Mutating a nanobody against a carrier domain-containing protein from Bacillota

Target, a carrier domain-containing protein: MFESIKEIIIKIKEDESLRSTLTPESDLINDVGLDSLQMINFILEIEDRFGVEIVYEDLDYNSLLSIERFIDFLNGMEKKIG

Starting nanobody (numbered sequentially, not by an antibody scheme): QVQLVESGGGLVQAGGSLRLSCAASGSIFSVHAMGWYRQAPGKQRDFLAVILRNGSAYYADSVKGRFTISRDNAKNTAYLQMNSLKVEDTAVYYCAALARSDKVQIYWGQGTQVTVSS

Computed backbone of the complex, before any changes:
């Protein structure tokens, strides 16, 4: 999951240097710096990649404070079909 | 494939109000979010507000309480009501949309100038 999430972040930020600097502890808001529209794009890419349905307003702010916490959020979700 | 057209910009005195509109058209499967950004001369483009398909809205701290974003899903149109305008609000205002045509991507408008005079 981490490597797939990393590739999506690099794509959205258009910044290949993130390939070497992103870690499971990287903060999506304060370190990566996804603004609200980039975050929504990120969520949609995650939905397509992992076959889940995420409602943006249901995301807990704390789940965005590291990629590892975001993975925990994804693992706690029930997968949606279609 | 998706075109965004902003309108409603112009010159306004400090303390005044403006309402911007942004209409999305073209080959649209879905519009997931619409937002507004601005860019002042010599500065980076700044996020202002975003509104989701379900009507939930989020704002940058610098405009919270003064700006209100809304959307009309039937028309794929977003609005930005700007109140209590200050000289530092002077910028080119850009509409953005996160929309699916054949794939999901961010589309940008051409921008509209807002000038706030003292």

All structures and outcomes here were computed, and none was tested experimentally.

Round 1. The first mutations were Y58Q/R100F/I106K, one in CDR2 and two in CDR3. The starting nanobody had no reliable placement on the target, so the old residues had no known partners. With these mutations, predicted binding weakened. The variant also lacked a dependable placement, leaving no contacts to explain the loss.

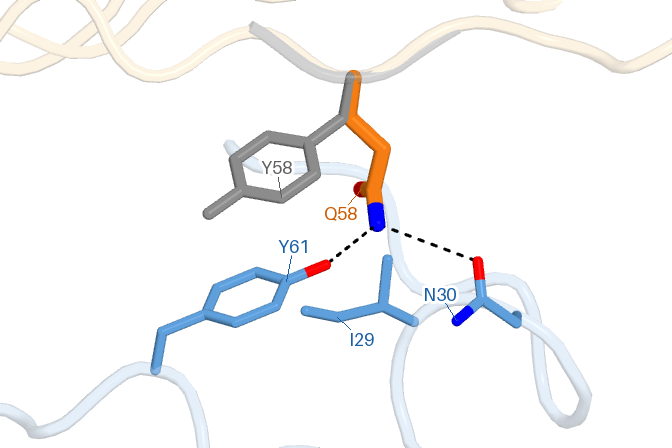
Y58Q near target I29, N30 and Y61, with the old binder laid onto the new pose (old side chain gray, new one orange, target residues blue). Here and below, any dashes link polar atoms that lie close in one sampled model; some don't hold up in repeat predictions, and the text doesn't count them.

Round 2. V50T/L52F/L98F added a hydroxyl and an aromatic ring to CDR2 of the starting nanobody, and another ring to CDR3, all at positions without established contacts. For predicted binding, the combination was detrimental. The binding mode remained uncertain, and no single mutation could be blamed.

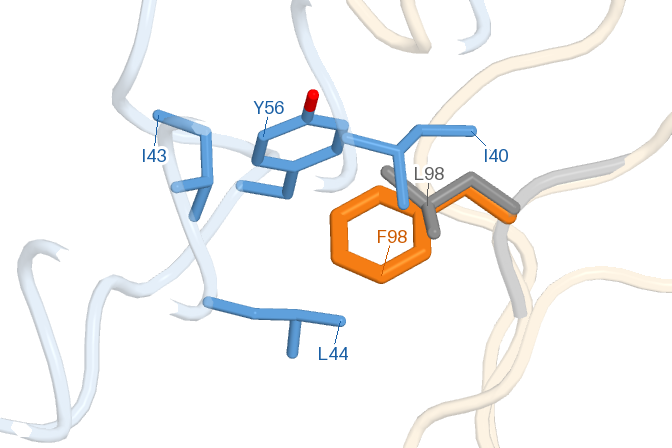
L98F near target I40, I43, L44 and Y56, with the old binder laid onto the new pose.

Round 3. Y58A/L98P/I106Q replaced three largely hydrophobic residues in CDR2 and CDR3, whose partners were still unknown. The modeling suggested that this loosened binding relative to the starting nanobody. Proline restricts the backbone and glutamine adds polarity, but without a credible complex neither explanation could be checked.

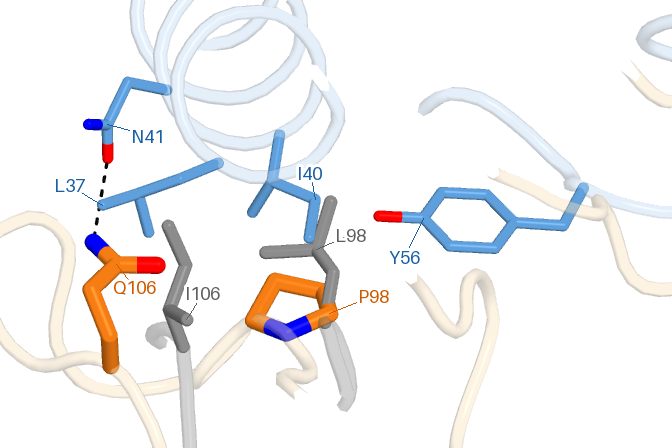
L98P and I106Q near target L37, I40, N41 and Y56, with the old binder laid onto the new pose.

Round 4. L98Y alone swapped a CDR3 leucine with no assigned contacts for a larger aromatic residue. Carrying it, the nanobody was expected to attach less firmly. Its position on the target was again unresolved, so the reason was unclear, and the starting sequence remained the current lead.

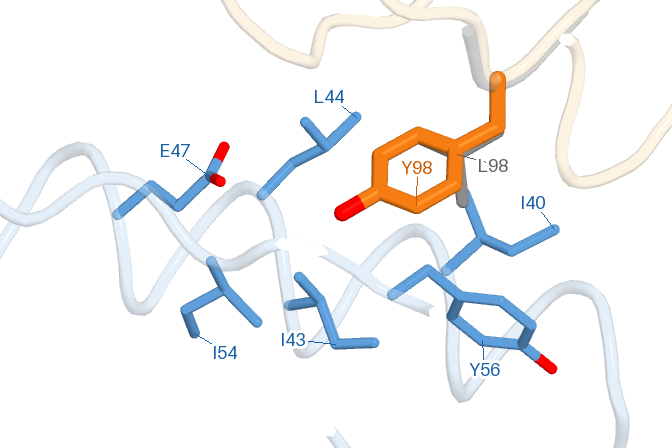
L98Y near target I40, I43, L44, E47, I54 and Y56, with the old binder laid onto the new pose.

Round 5. V50T, now on its own, replaced a CDR2 valine that had no known partner. The predicted interface was better than that of the current lead, and the mutation was kept. A well-defined complex emerged, in which T50 rested against target S36 and L37 and hydrogen bonded to S36 and the L37 backbone. Threonine has nearly the shape of valine, so its hydroxyl probably supplied an anchor without needing extra room. Round 2 had hidden this benefit among other mutations.

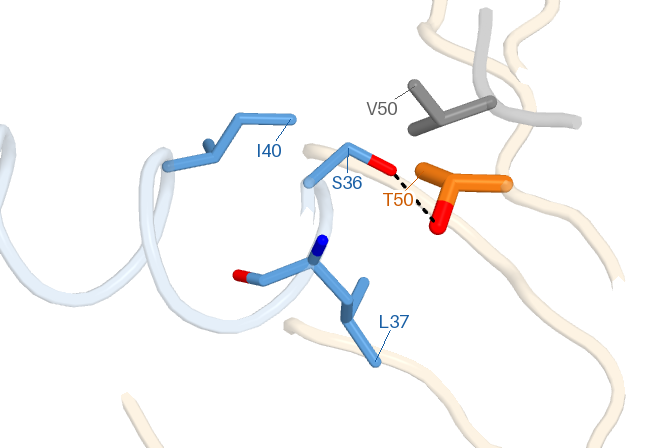
V50T beside target S36, L37 and I40.

Round 6. L98W enlarged the CDR3 leucine, which in the current lead lay against target I40, N41 and L44. With this mutation, predicted binding weakened sharply. The nanobody no longer had a reliable placement. Those target residues lie along one face of a helix, and the bulky indole probably could not fit against it.

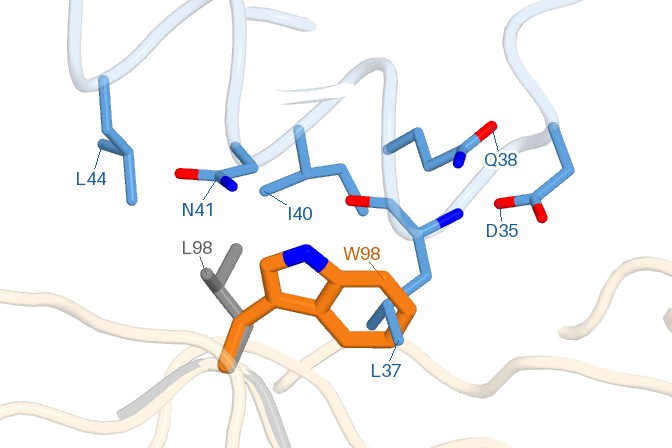
L98W near target D35, L37, Q38, I40, N41 and L44, with the variant laid onto the earlier design's pose.

Round 7. A33V/L52M/L98I changed one residue in each CDR. Binder A33 had grazed target L37 and I40, L52 had contacted target I40 and Y56, and L98 had contacted target I40, N41 and L44. For modeled binding, the set was strongly detrimental, and the complex became uncertain. Each substitution was conservative, but all three reshaped the surface around target I40, which may have been too closely fitted to absorb them together.

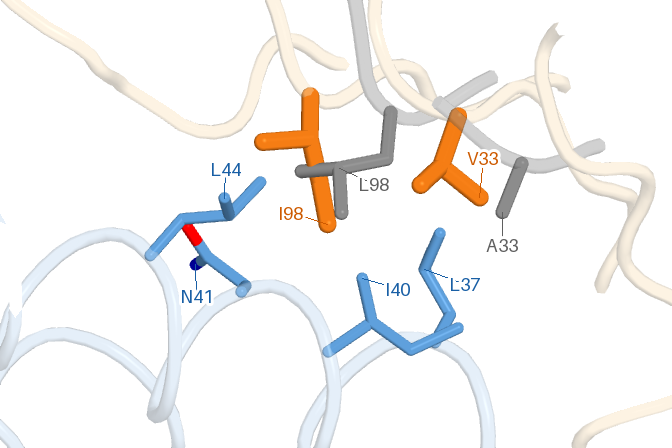
L98I and A33V near target L37, I40, N41 and L44.

Round 8. L52E put a negative charge in CDR2, where leucine had leaned on target I40 and Y56. The modeled complex suggested essentially no change in binding, and the mutation was not kept. E52 still reached target I40 but not Y56, and binder N54 lost its hydrogen bond to target E57. Glutamate's methylene groups may have replaced part of the leucine's packing, although the contacts did not explain why the losses cost so little.

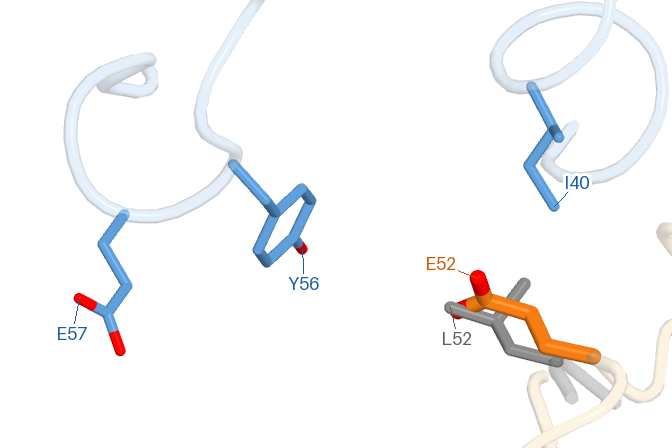
L52E near target I40, Y56 and E57.

Round 9. T50H/L98H/V104N altered the CDR2 threonine bonded to target S36 and L37, the CDR3 leucine on target I40, N41 and L44, and a CDR3 valine on target L44. Carrying these mutations, the nanobody was predicted to attach far less firmly. No trustworthy binding mode remained. Losing the threonine anchor and making two hydrophobic contacts polar were both plausible causes, and this round could not separate them.

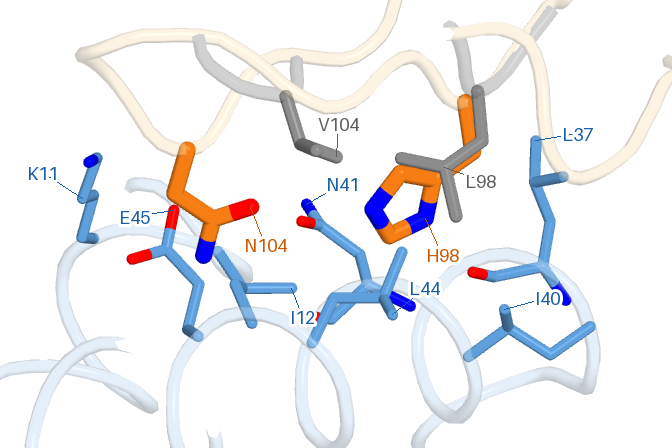
L98H and V104N near target K11, I12, L37, I40, N41, L44 and E45, with the variant laid onto the earlier design's pose.

Round 10. Y58H shrank a CDR2 ring that had rested on target S36. The computed interface was worse than that of the current lead, and the nanobody's placement became doubtful. The broader tyrosine ring may have covered this edge of the site better. Glutamine and alanine had also appeared here in losing variants, though alongside other mutations.

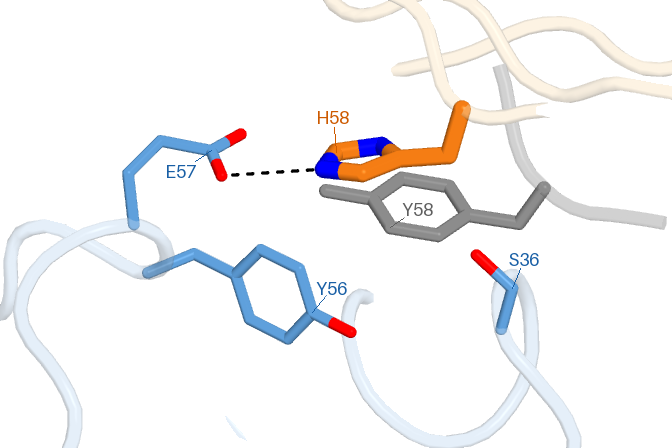
Y58H near target S36, Y56 and E57.

Round 11. L98V shortened the CDR3 side chain that met target I40, N41 and L44. With this mutation, predicted binding improved, and the variant became the current lead. V98 contacted target L37, I40 and N41. Binder A33 now sat firmly on target I40 and V104 reached target E45, while L52 left target Y56. The smaller residue probably let the loops settle closer to the helix, consistent with the poor results for tyrosine and tryptophan here.

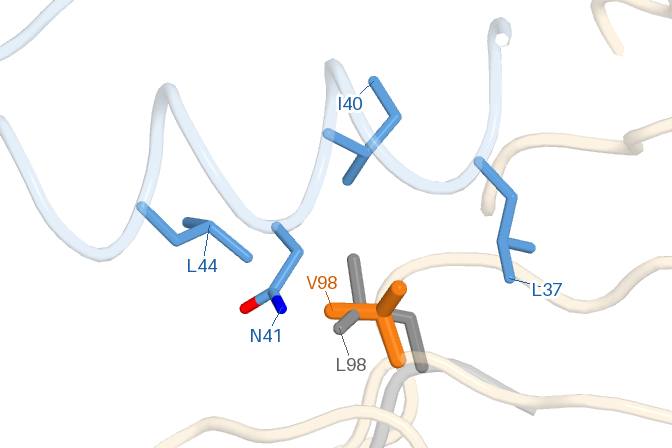
L98V beside target L37, I40, N41 and L44.

Round 12. T50I/A96F/I106T changed the CDR2 threonine bonded to target S36 and L37, a CDR3 alanine that just brushed target L37, and a CDR3 isoleucine against target L37 and N41. For predicted binding, the combination was highly detrimental, and the complex could no longer be placed reliably. Isoleucine lacks the hydroxyl that had helped at position 50, making it a likely contributor, although the other two mutations were not isolated.

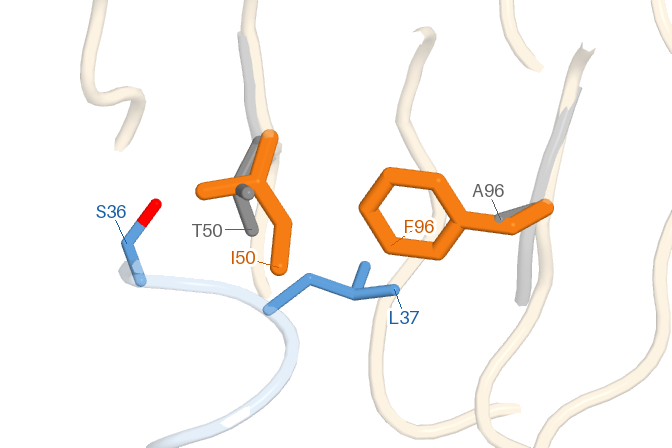
T50I and A96F near target S36 and L37, with the variant laid onto the earlier design's pose.

Round 13. I106V trimmed one carbon from the CDR3 residue lying on target L37 and N41. The model suggested that binding was about unchanged, so the current lead stayed. V106 kept both contacts. Binder L52 regained target Y56, while framework Y37 lost its packing on target L37. The extra carbon of isoleucine apparently contributed little.

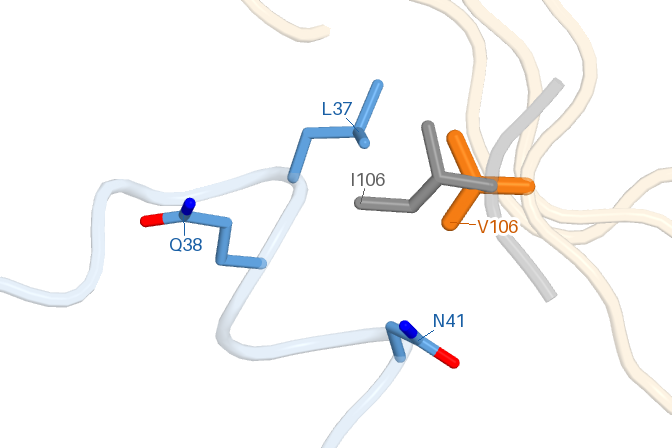
I106V beside target L37, Q38 and N41.

Round 14. H32K/S56T/I106T spanned all three CDRs. Binder H32 had contacted target L44, S56 had no consistent partner, and I106 had contacted target L37 and N41. Carrying the three mutations, the nanobody was expected to attach much more firmly, and all were kept. K32 stayed on target L44, T56 skimmed target E57, and T106 hydrogen bonded to target N41. Binder L52, Y58 and R100 gained packing on target E57, Y56 and L44, respectively. Threonine's hydroxyl suits an asparagine partner, but the gain belonged to the set, and I106T had also been part of the loss in round 12.

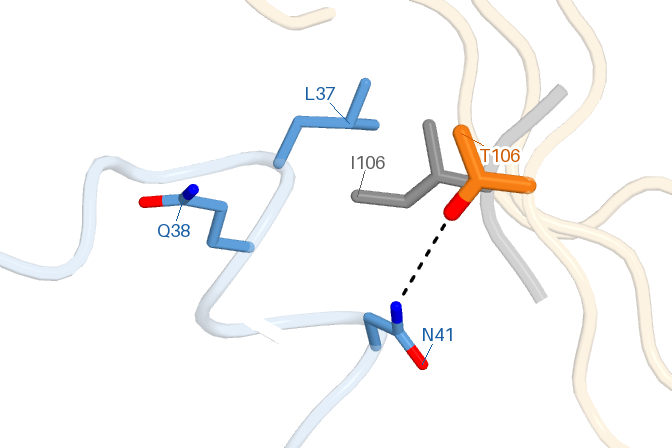
I106T beside target L37, Q38 and N41.

Round 15. A96R placed a long, charged side chain at the base of CDR3, where alanine had only lightly met target L37. The predicted interface was about equal to that of the current lead, and the mutation was dropped. R96 lay against target L37, but binder V104 lost its packing on target N41 and T106 lost its hydrogen bond to it. The new contact may have offset these losses, suggesting that this bond was not indispensable.

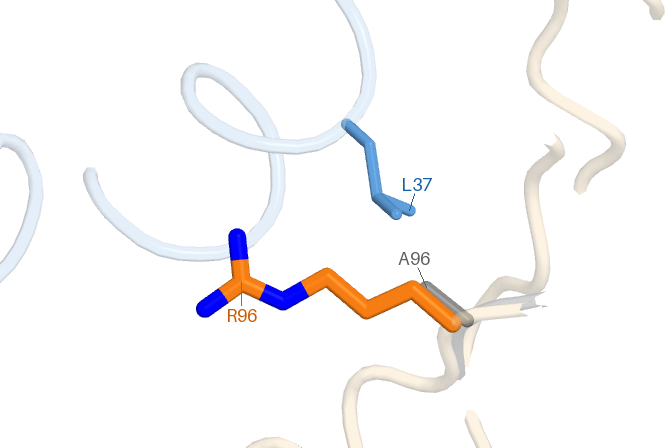
A96R beside target L37.

Round 16. T106L replaced the CDR3 threonine that hydrogen bonded to target N41. With this mutation, predicted binding weakened greatly. L106 contacted target L37 instead, and in CDR2, L52 and N54 lost target E57 while Y58 lost target Y56. Since isoleucine and valine had been tolerated in earlier designs, the missing hydroxyl was probably only part of the cause. Leucine branches farther from the backbone than those residues or threonine, and may have shifted the whole nanobody.

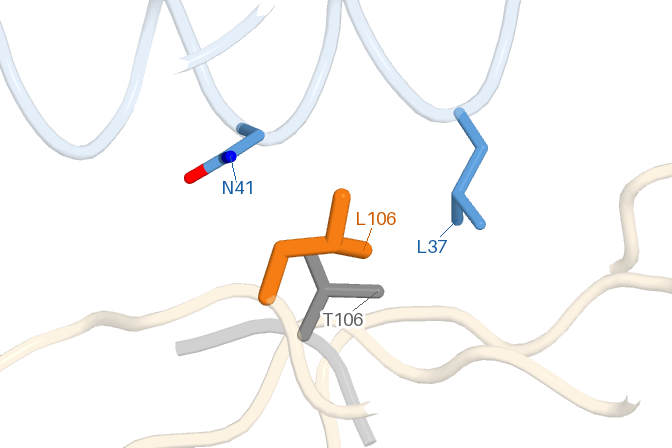
T106L beside target L37 and N41.

The best design came from round 14 and carried H32K/V50T/S56T/L98V/I106T. It had a confidently modeled interface and was predicted to bind far better than the starting nanobody.

Final nanobody: QVQLVESGGGLVQAGGSLRLSCAASGSIFSVKAMGWYRQAPGKQRDFLATILRNGTAYYADSVKGRFTISRDNAKNTAYLQMNSLKVEDTAVYYCAAVARSDKVQTYWGQGTQVTVSS

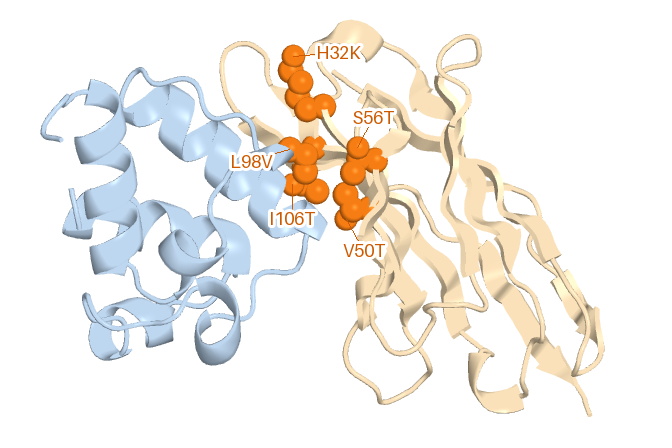
The whole final complex, with the target pale blue, the binder pale orange and the side chains that differ from the start as orange spheres.

Against this target, the predictions favored compact side chains along the helix bearing S36, L37, I40, N41 and L44. The clearest gains from single mutations were binder T50, hydrogen bonding to target S36 and the L37 backbone, and binder V98, fitting against target L37 and N41. Position 106 appeared to suit a residue branched close to the backbone, with threonine also able to bond to target N41. Binder A33 and L52 covered target I40, while K32, R100 and V104 surrounded target L44.

Around this center, the favored design paired the target's acidic residues with polar or positive groups. Binder R100 formed salt bridges with target E47 and D48, N54 bonded to target E57, and framework Y37 bonded to target D35, which framework F47 also contacted. Binder Y58 lay across target S36 and Y56. The predictions argued against large rings at binder position 98, leucine at 106, histidine at 58 and giving up the hydroxyl at 50.